Editing a helical minibinder against ribose 5-phosphate isomerase B

Ribose 5-phosphate isomerase B is an enzyme that interconverts ribose 5-phosphate and ribulose 5-phosphate. The site considered here spans the end of a helix and the loop after it, neighbouring strands bearing both hydrophobic and charged side chains, and a loop near the N terminus.

The target sequence is: MRIGEKKIPYLTVRIWMASDHAGFALKAHLKGYLTAQGYEVIDIGTHSEESTDYPIWVHALAKEFPPEERAILICGSGNGVCMTANRYPHLRAALAWNSEIARLARAHNNANVLCLPGRFLTPEEAEQAVEAFLHTEFEGGRHERRLQQLNPSGL

The starting binder, of 77 residues, is: GMTEEDRETLEAIAKDLKLIRHAREQIRAGGNRERLMRIIATDQKKVAEYLAFLRENNPNGELTVEEVVRFLAERLR

Predicted starting complex, target first:
């Protein structure tokens, strides 16, 4: 029942990832976790625990990332990658430190980028947040009206 | 005719074709050619598998080539 049972791989086949050094270990864990479940992971970097500046990797990801796919960004607190990602109109990044916030980021805010605090989550907490992010659909309605107001007038 | 499962499969094909188009645009815009070419190859393989699935589920011509092309053209406009 390959394609006929295509629910999860069919809807969320490719996941883009980036981090600085503070997020490297959690990114590596999640990459293994997602690859084991059949996702294709595109890991932009960083590629080691050596100190690096998170905006480099977010910019590199944003350059090639198609907004209909999903991305996971990780730094120490998650704030830096989230701020950087939200500089791009095609990204809607949400910082989440548990699965309920990640669920709402999808359900209410149509986030296509999940930002995780690499120094503050266990691998299991991160897995739960990622599962919620990847499997929750946007609810639309009043939420869509609000999203249409996110970008400043006259970009 | 087109079943719900056929429609979902065609929507997946359309999505992958749009991703291939996006990756080609990013190559022209100076993106990482090696990574983007791998993405294109992966998505082309997925499209081929979906088309094979449609053929297997429509062995008596229930879904015509013309219907498939029309559906995809509308999504790729």

All structures here are predicted, and every outcome comes from scoring their interfaces rather than from measurement.

In the starting design, the binder's first helix lays L19, H22 and Q26 along the target stretch from E64 to E69. Binder N32, in the connecting loop, and R35 and L36, in the second helix, also meet target E64. Further along, binder I39 and D43 face the strands, while Y50 and F53 reach the target's N-terminal loop. Each mutant is made from and compared with the baseline, the best design so far. Edits always refer to binder positions.

H22W/A23F/Y50F scores far below the baseline. Originally, binder H22 hydrogen-bonds to the backbone of target E64 and rests on P66, binder Y50 lies against target I3, and binder A23 has no stable partner. The mutant cannot be placed reliably on the target, and this comparison does not separate the three edits.

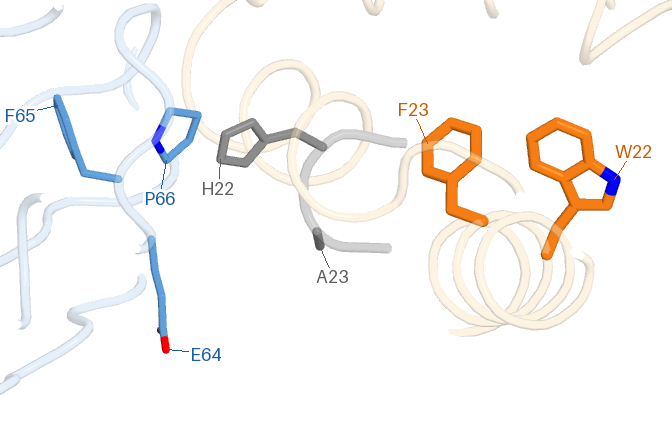
H22W and A23F are overlaid on the baseline pose near target E64, F65 and P66, with old side chains gray, new ones orange and target residues blue. Here and below, any dashes link polar atoms that lie close in one sampled model; the description keeps to bonds found in a majority of the models.

H22Y alone also falls far below the baseline, with no dependable binding geometry. Tyrosine is longer than histidine and puts its polar group elsewhere, so it probably cannot reach the backbone of target E64 while fitting against P66.

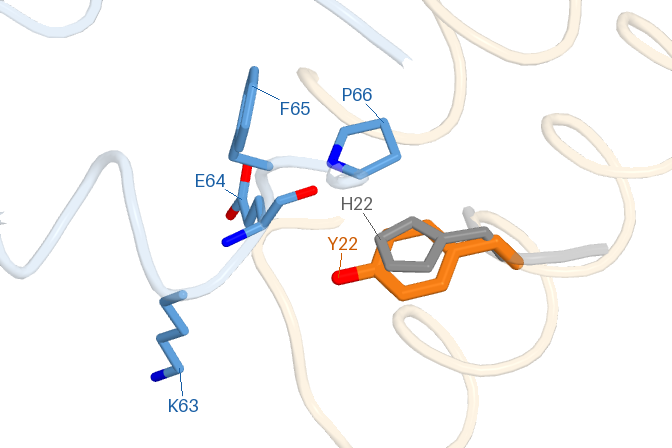
H22Y is overlaid on the baseline pose beside target K63, E64, F65 and P66.

E11Y/L36I/F53I scores far below the baseline. Binder E11 has no regular contact to lose, but binder L36 leans on target E64, and binder F53 covers target I3 and G4. Isoleucine branches close to the backbone and may suit these helical positions poorly, although the mutant's placement is too uncertain to show which edit matters.

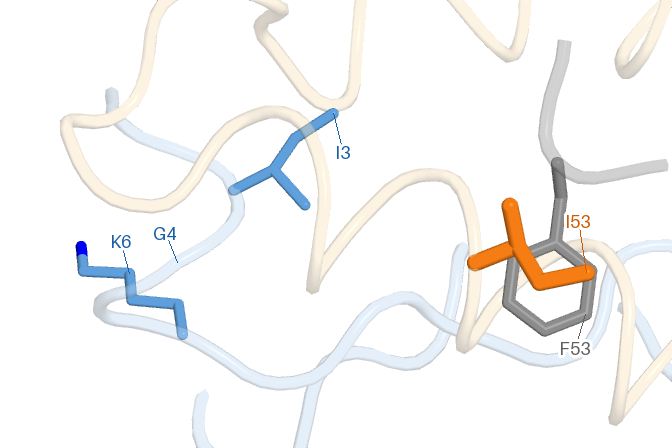
F53I is shown with target I3, G4 and K6.

With Y50F alone, the score drops far below the baseline. The ring that meets target I3 remains and only its hydroxyl goes, yet the binder no longer docks convincingly. The hydroxyl therefore seems important, though no hydrogen bond to the target accounts for this.

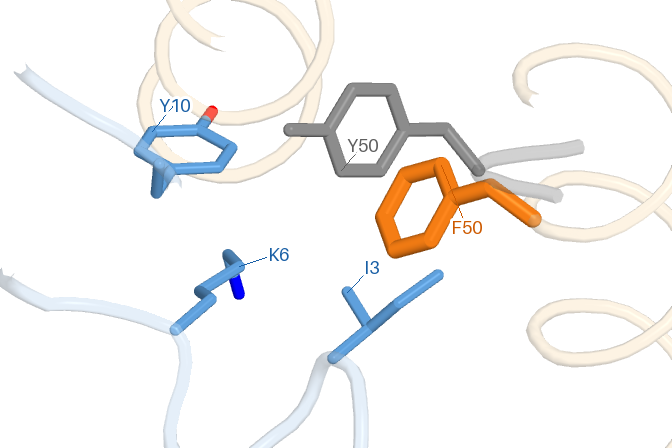
Y50F is overlaid on the baseline pose near target I3, K6 and Y10.

E8K/T9V/V47I scores about level with the baseline and is not kept. Binder T9 only grazes target K6 beforehand, and none of the three positions holds a lasting contact afterwards, which may be why even a charge reversal is tolerated.

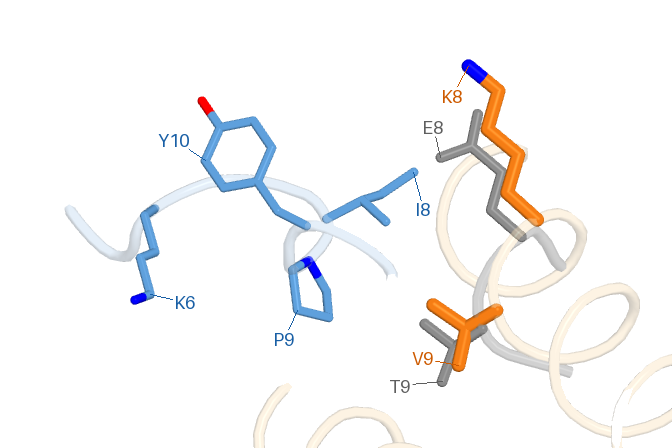
E8K and T9V appear with target K6, I8, P9 and Y10.

K18R/Q26K/N32D scores above the baseline and replaces it. Where binder K18 has no steady partner, R18 forms a salt bridge with target E68. Binder K26 lies against target E64 as the glutamine does, and adds a hydrogen bond to the backbone of target K63. Binder D32 preserves the main-chain hydrogen bond to target E64. Elsewhere, binder L19 loses touch with target E68, and binder D43 no longer sits close to the like-charged target E40. Positive side chains plausibly suit the glutamates and exposed carbonyls around this helix end, but no single edit can take the credit.

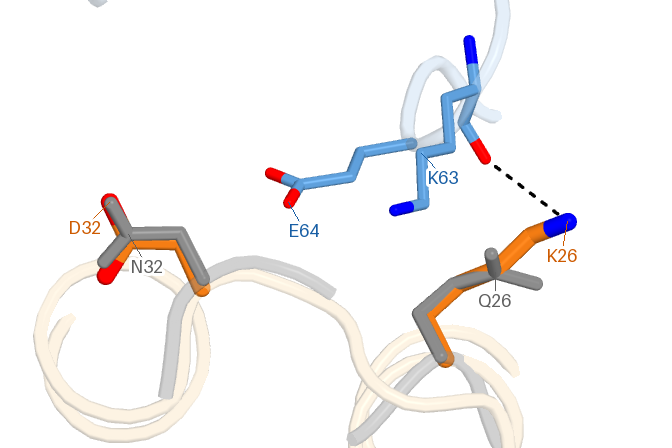
Q26K and N32D are shown beside target K63 and E64.

L19F/K26Y/E49I lands far below the new baseline, without a trustworthy pose. Binder L19 fits against target P66 and E69, and binder K26 bonds to the target backbone, so rings at these positions may crowd the site. E49I, at a position with no stable contact, could also contribute.

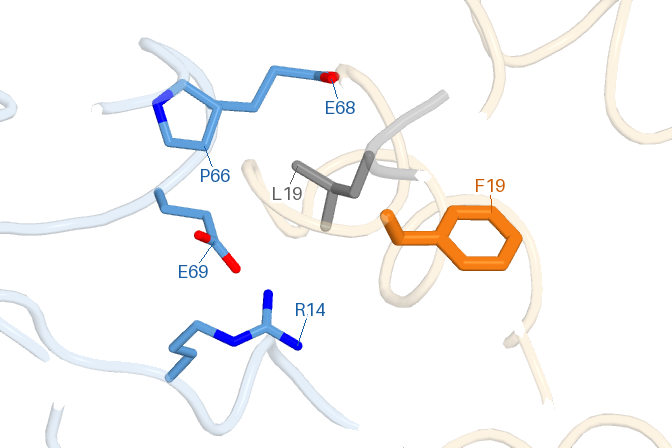
L19F is overlaid on the baseline pose among target R14, P66, E68 and E69.

E49V scores far below the baseline too. Neither the glutamate nor the valine touches the target consistently, yet the binder shifts position. Valine is a poorer helix former, which might matter, but the contacts do not explain the loss.

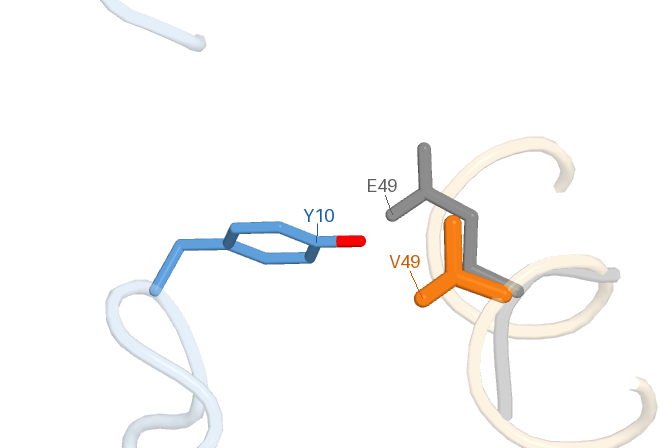
E49V is shown near target Y10, with the old binder laid onto the new pose.

A12I comes out far below the baseline. Binder A12 has no persistent target contact, and with isoleucine the prediction finds no reliable arrangement. The first helix may need a small side chain here, though that is conjecture.

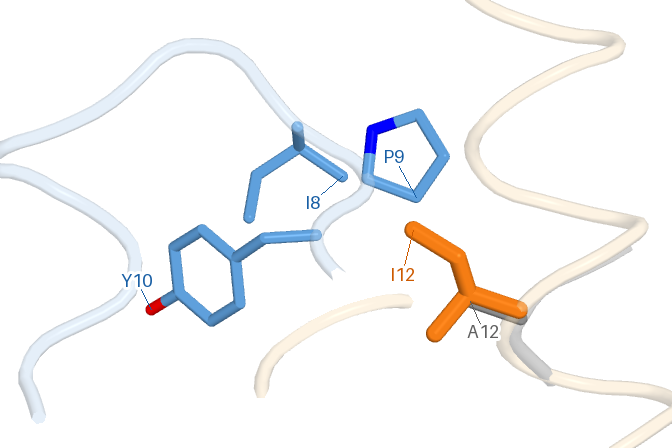
A12I is overlaid on the baseline pose near target I8, P9 and Y10.

Y50E scores far below the baseline. In the current pose, binder Y50 rests against target I3 and I8, whereas the mutant has no well-defined placement. A carboxylate is probably a poor match for these hydrophobic neighbours. Taken with Y50F, this suggests that neither a ring nor a polar tip suffices alone.

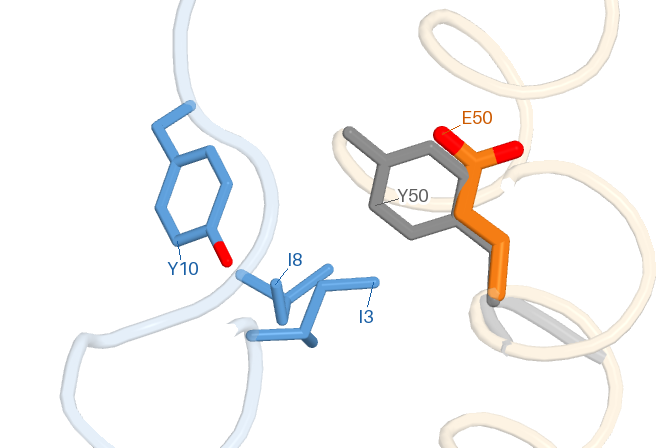
Y50E is overlaid on the baseline pose beside target I3, I8 and Y10.

D16L scores above the baseline and is carried forward. Neither side chain makes a steady target contact, but binder K46 gains a salt bridge with target E40. The benefit thus appears indirect: leucine favors helices more than aspartate does, and may adjust how the binder's helices sit together.

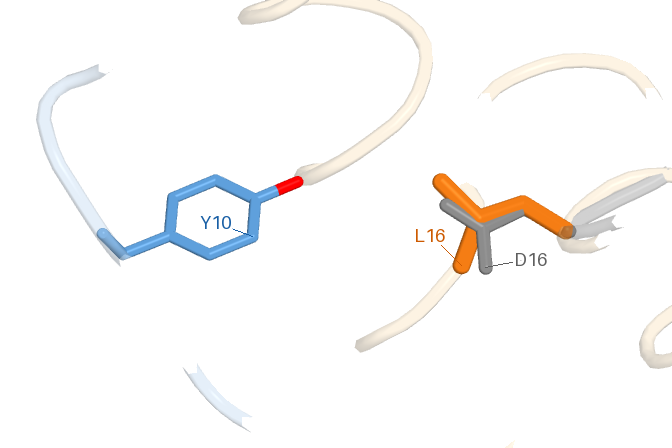
D16L is shown with target Y10.

K26F falls below this baseline. The phenylalanine spreads across target K63, E64, F65 and P66 but cannot make lysine's hydrogen bond to the K63 backbone. Binder H22 trades its bond to the target E64 backbone for contact with target P67 and a hydrogen bond to E68. Binder D32 also ends up near the like charge of target E64, and binder F53 leaves target K7. Broader packing apparently does not make up for the lost backbone bonds.

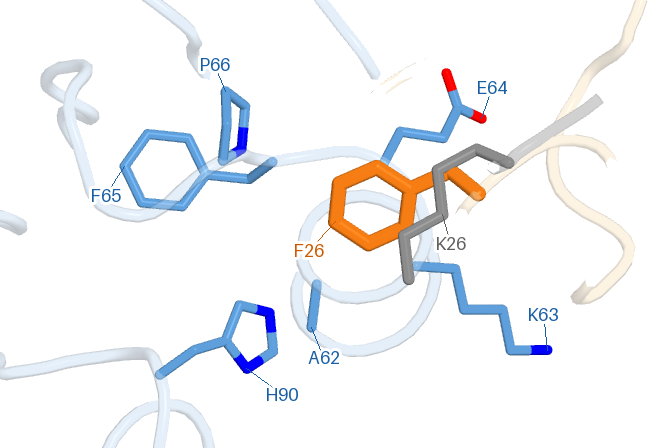
K26F appears with target A62 through P66 and H90.

For I39L, the score is again below the baseline. Leucine touches the same target residues as isoleucine, R14, W16 and I42, while the distant binder F53 loses contact with target I8. The shape of the side chain on the strands may influence how the whole second helix lies.

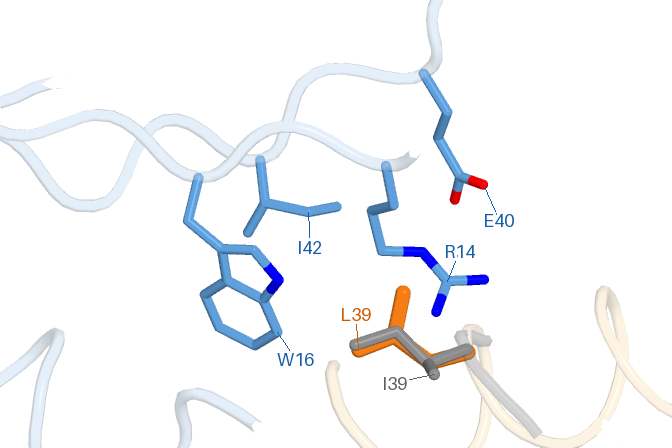
I39L is shown against target R14, W16, E40 and I42.

H22N/K26R/F53V scores below the baseline. Binder N22 still meets target P66 but lacks histidine's bond to the E64 backbone. Binder R26 keeps the bond to the target K63 backbone, though it no longer packs against that residue, and binder V53 gives up phenylalanine's contacts with target K7 and I8. The pose moves, and binder Y50 also parts from target I8. Any of these losses could contribute.

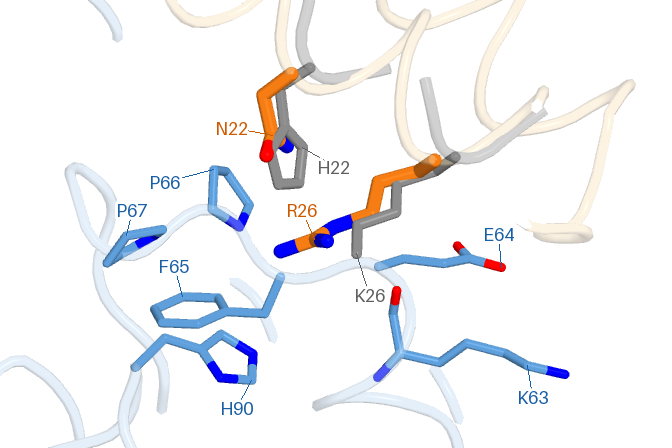
K26R and H22N appear with target K63 through P67 and H90.

E8I/I39E/F53D drops far below the baseline and yields no credible complex. Binder E8 only brushes target I3, but the other edits put acids in place of hydrophobic interface residues. Binder E39 would face target W16 and I42, near the negative E40, a likely mismatch that this combination cannot isolate.

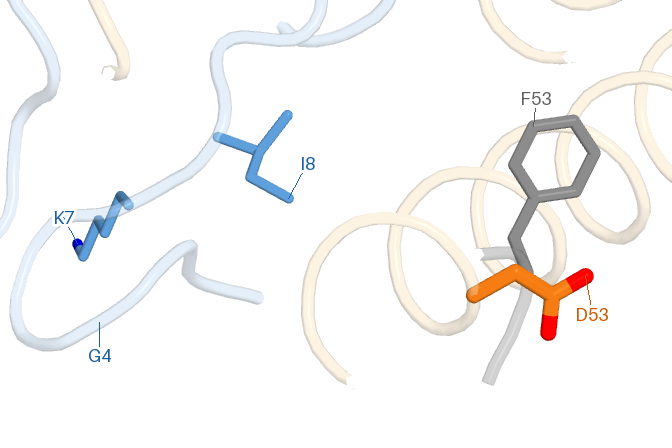
F53D is shown with target G4, K7 and I8.

F53W scores roughly even with the baseline and is not adopted. Tryptophan does not maintain phenylalanine's contacts with target K7 and I8, which suggests that those contacts are dispensable.

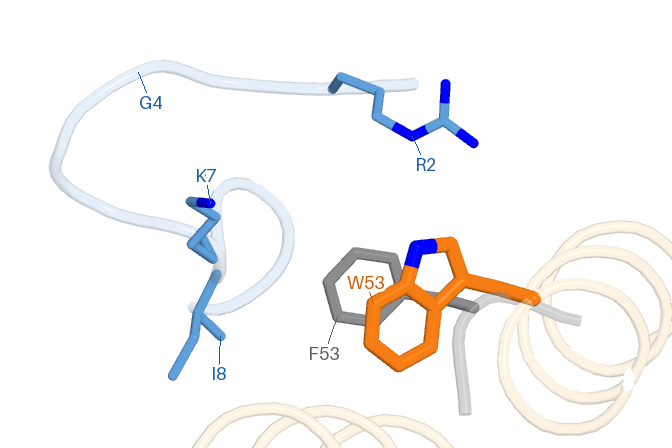
F53W appears with target R2, G4, K7 and I8.

The best design overall is D16L/K18R/Q26K/N32D, which scores far above the starting design and has a confidently predicted interface.

Its sequence is: GMTEEDRETLEAIAKLLRLIRHAREKIRAGGDRERLMRIIATDQKKVAEYLAFLRENNPNGELTVEEVVRFLAERLR

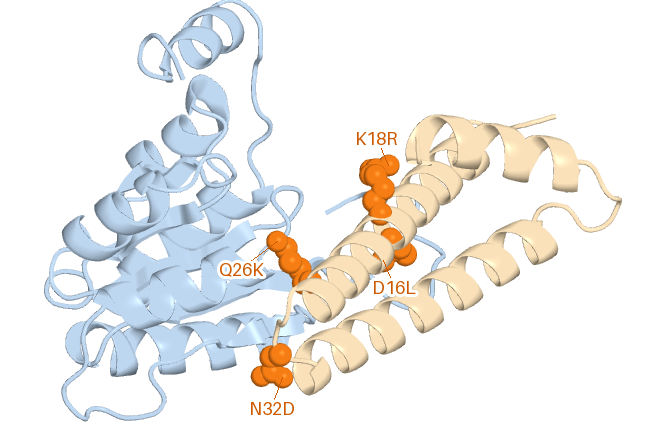
The final complex shows the target in pale blue and the binder in pale orange, with side chains that differ from the start as orange spheres.

The predictions favor a binder that surrounds target E64 and hydrogen-bonds to the backbone at that helix end. On the binder, this means histidine at 22 and a long, positive donor such as lysine at 26, supported by the main chain at 32, a salt bridge from R35 and packing from L36. Alongside, binder R18 pairs with target E68, and binder L19 covers target P66 and E69.

On the strands, isoleucine is preferred to leucine at binder position 39, flanked by salt bridges from binder D43 to target R14 and from binder K46 to target E40, although each also lies near a like charge. At the target's N-terminal loop, the predictions favor tyrosine at binder position 50, accept phenylalanine or tryptophan at 53, and retain E49, which in the final model rests on target Y10. Away from direct contact, they prefer binder A12 and L16. The single changes to avoid are tyrosine at 22, phenylalanine at 26, leucine at 39, phenylalanine or glutamate at 50, and the β-branched isoleucine at 12 and valine at 49.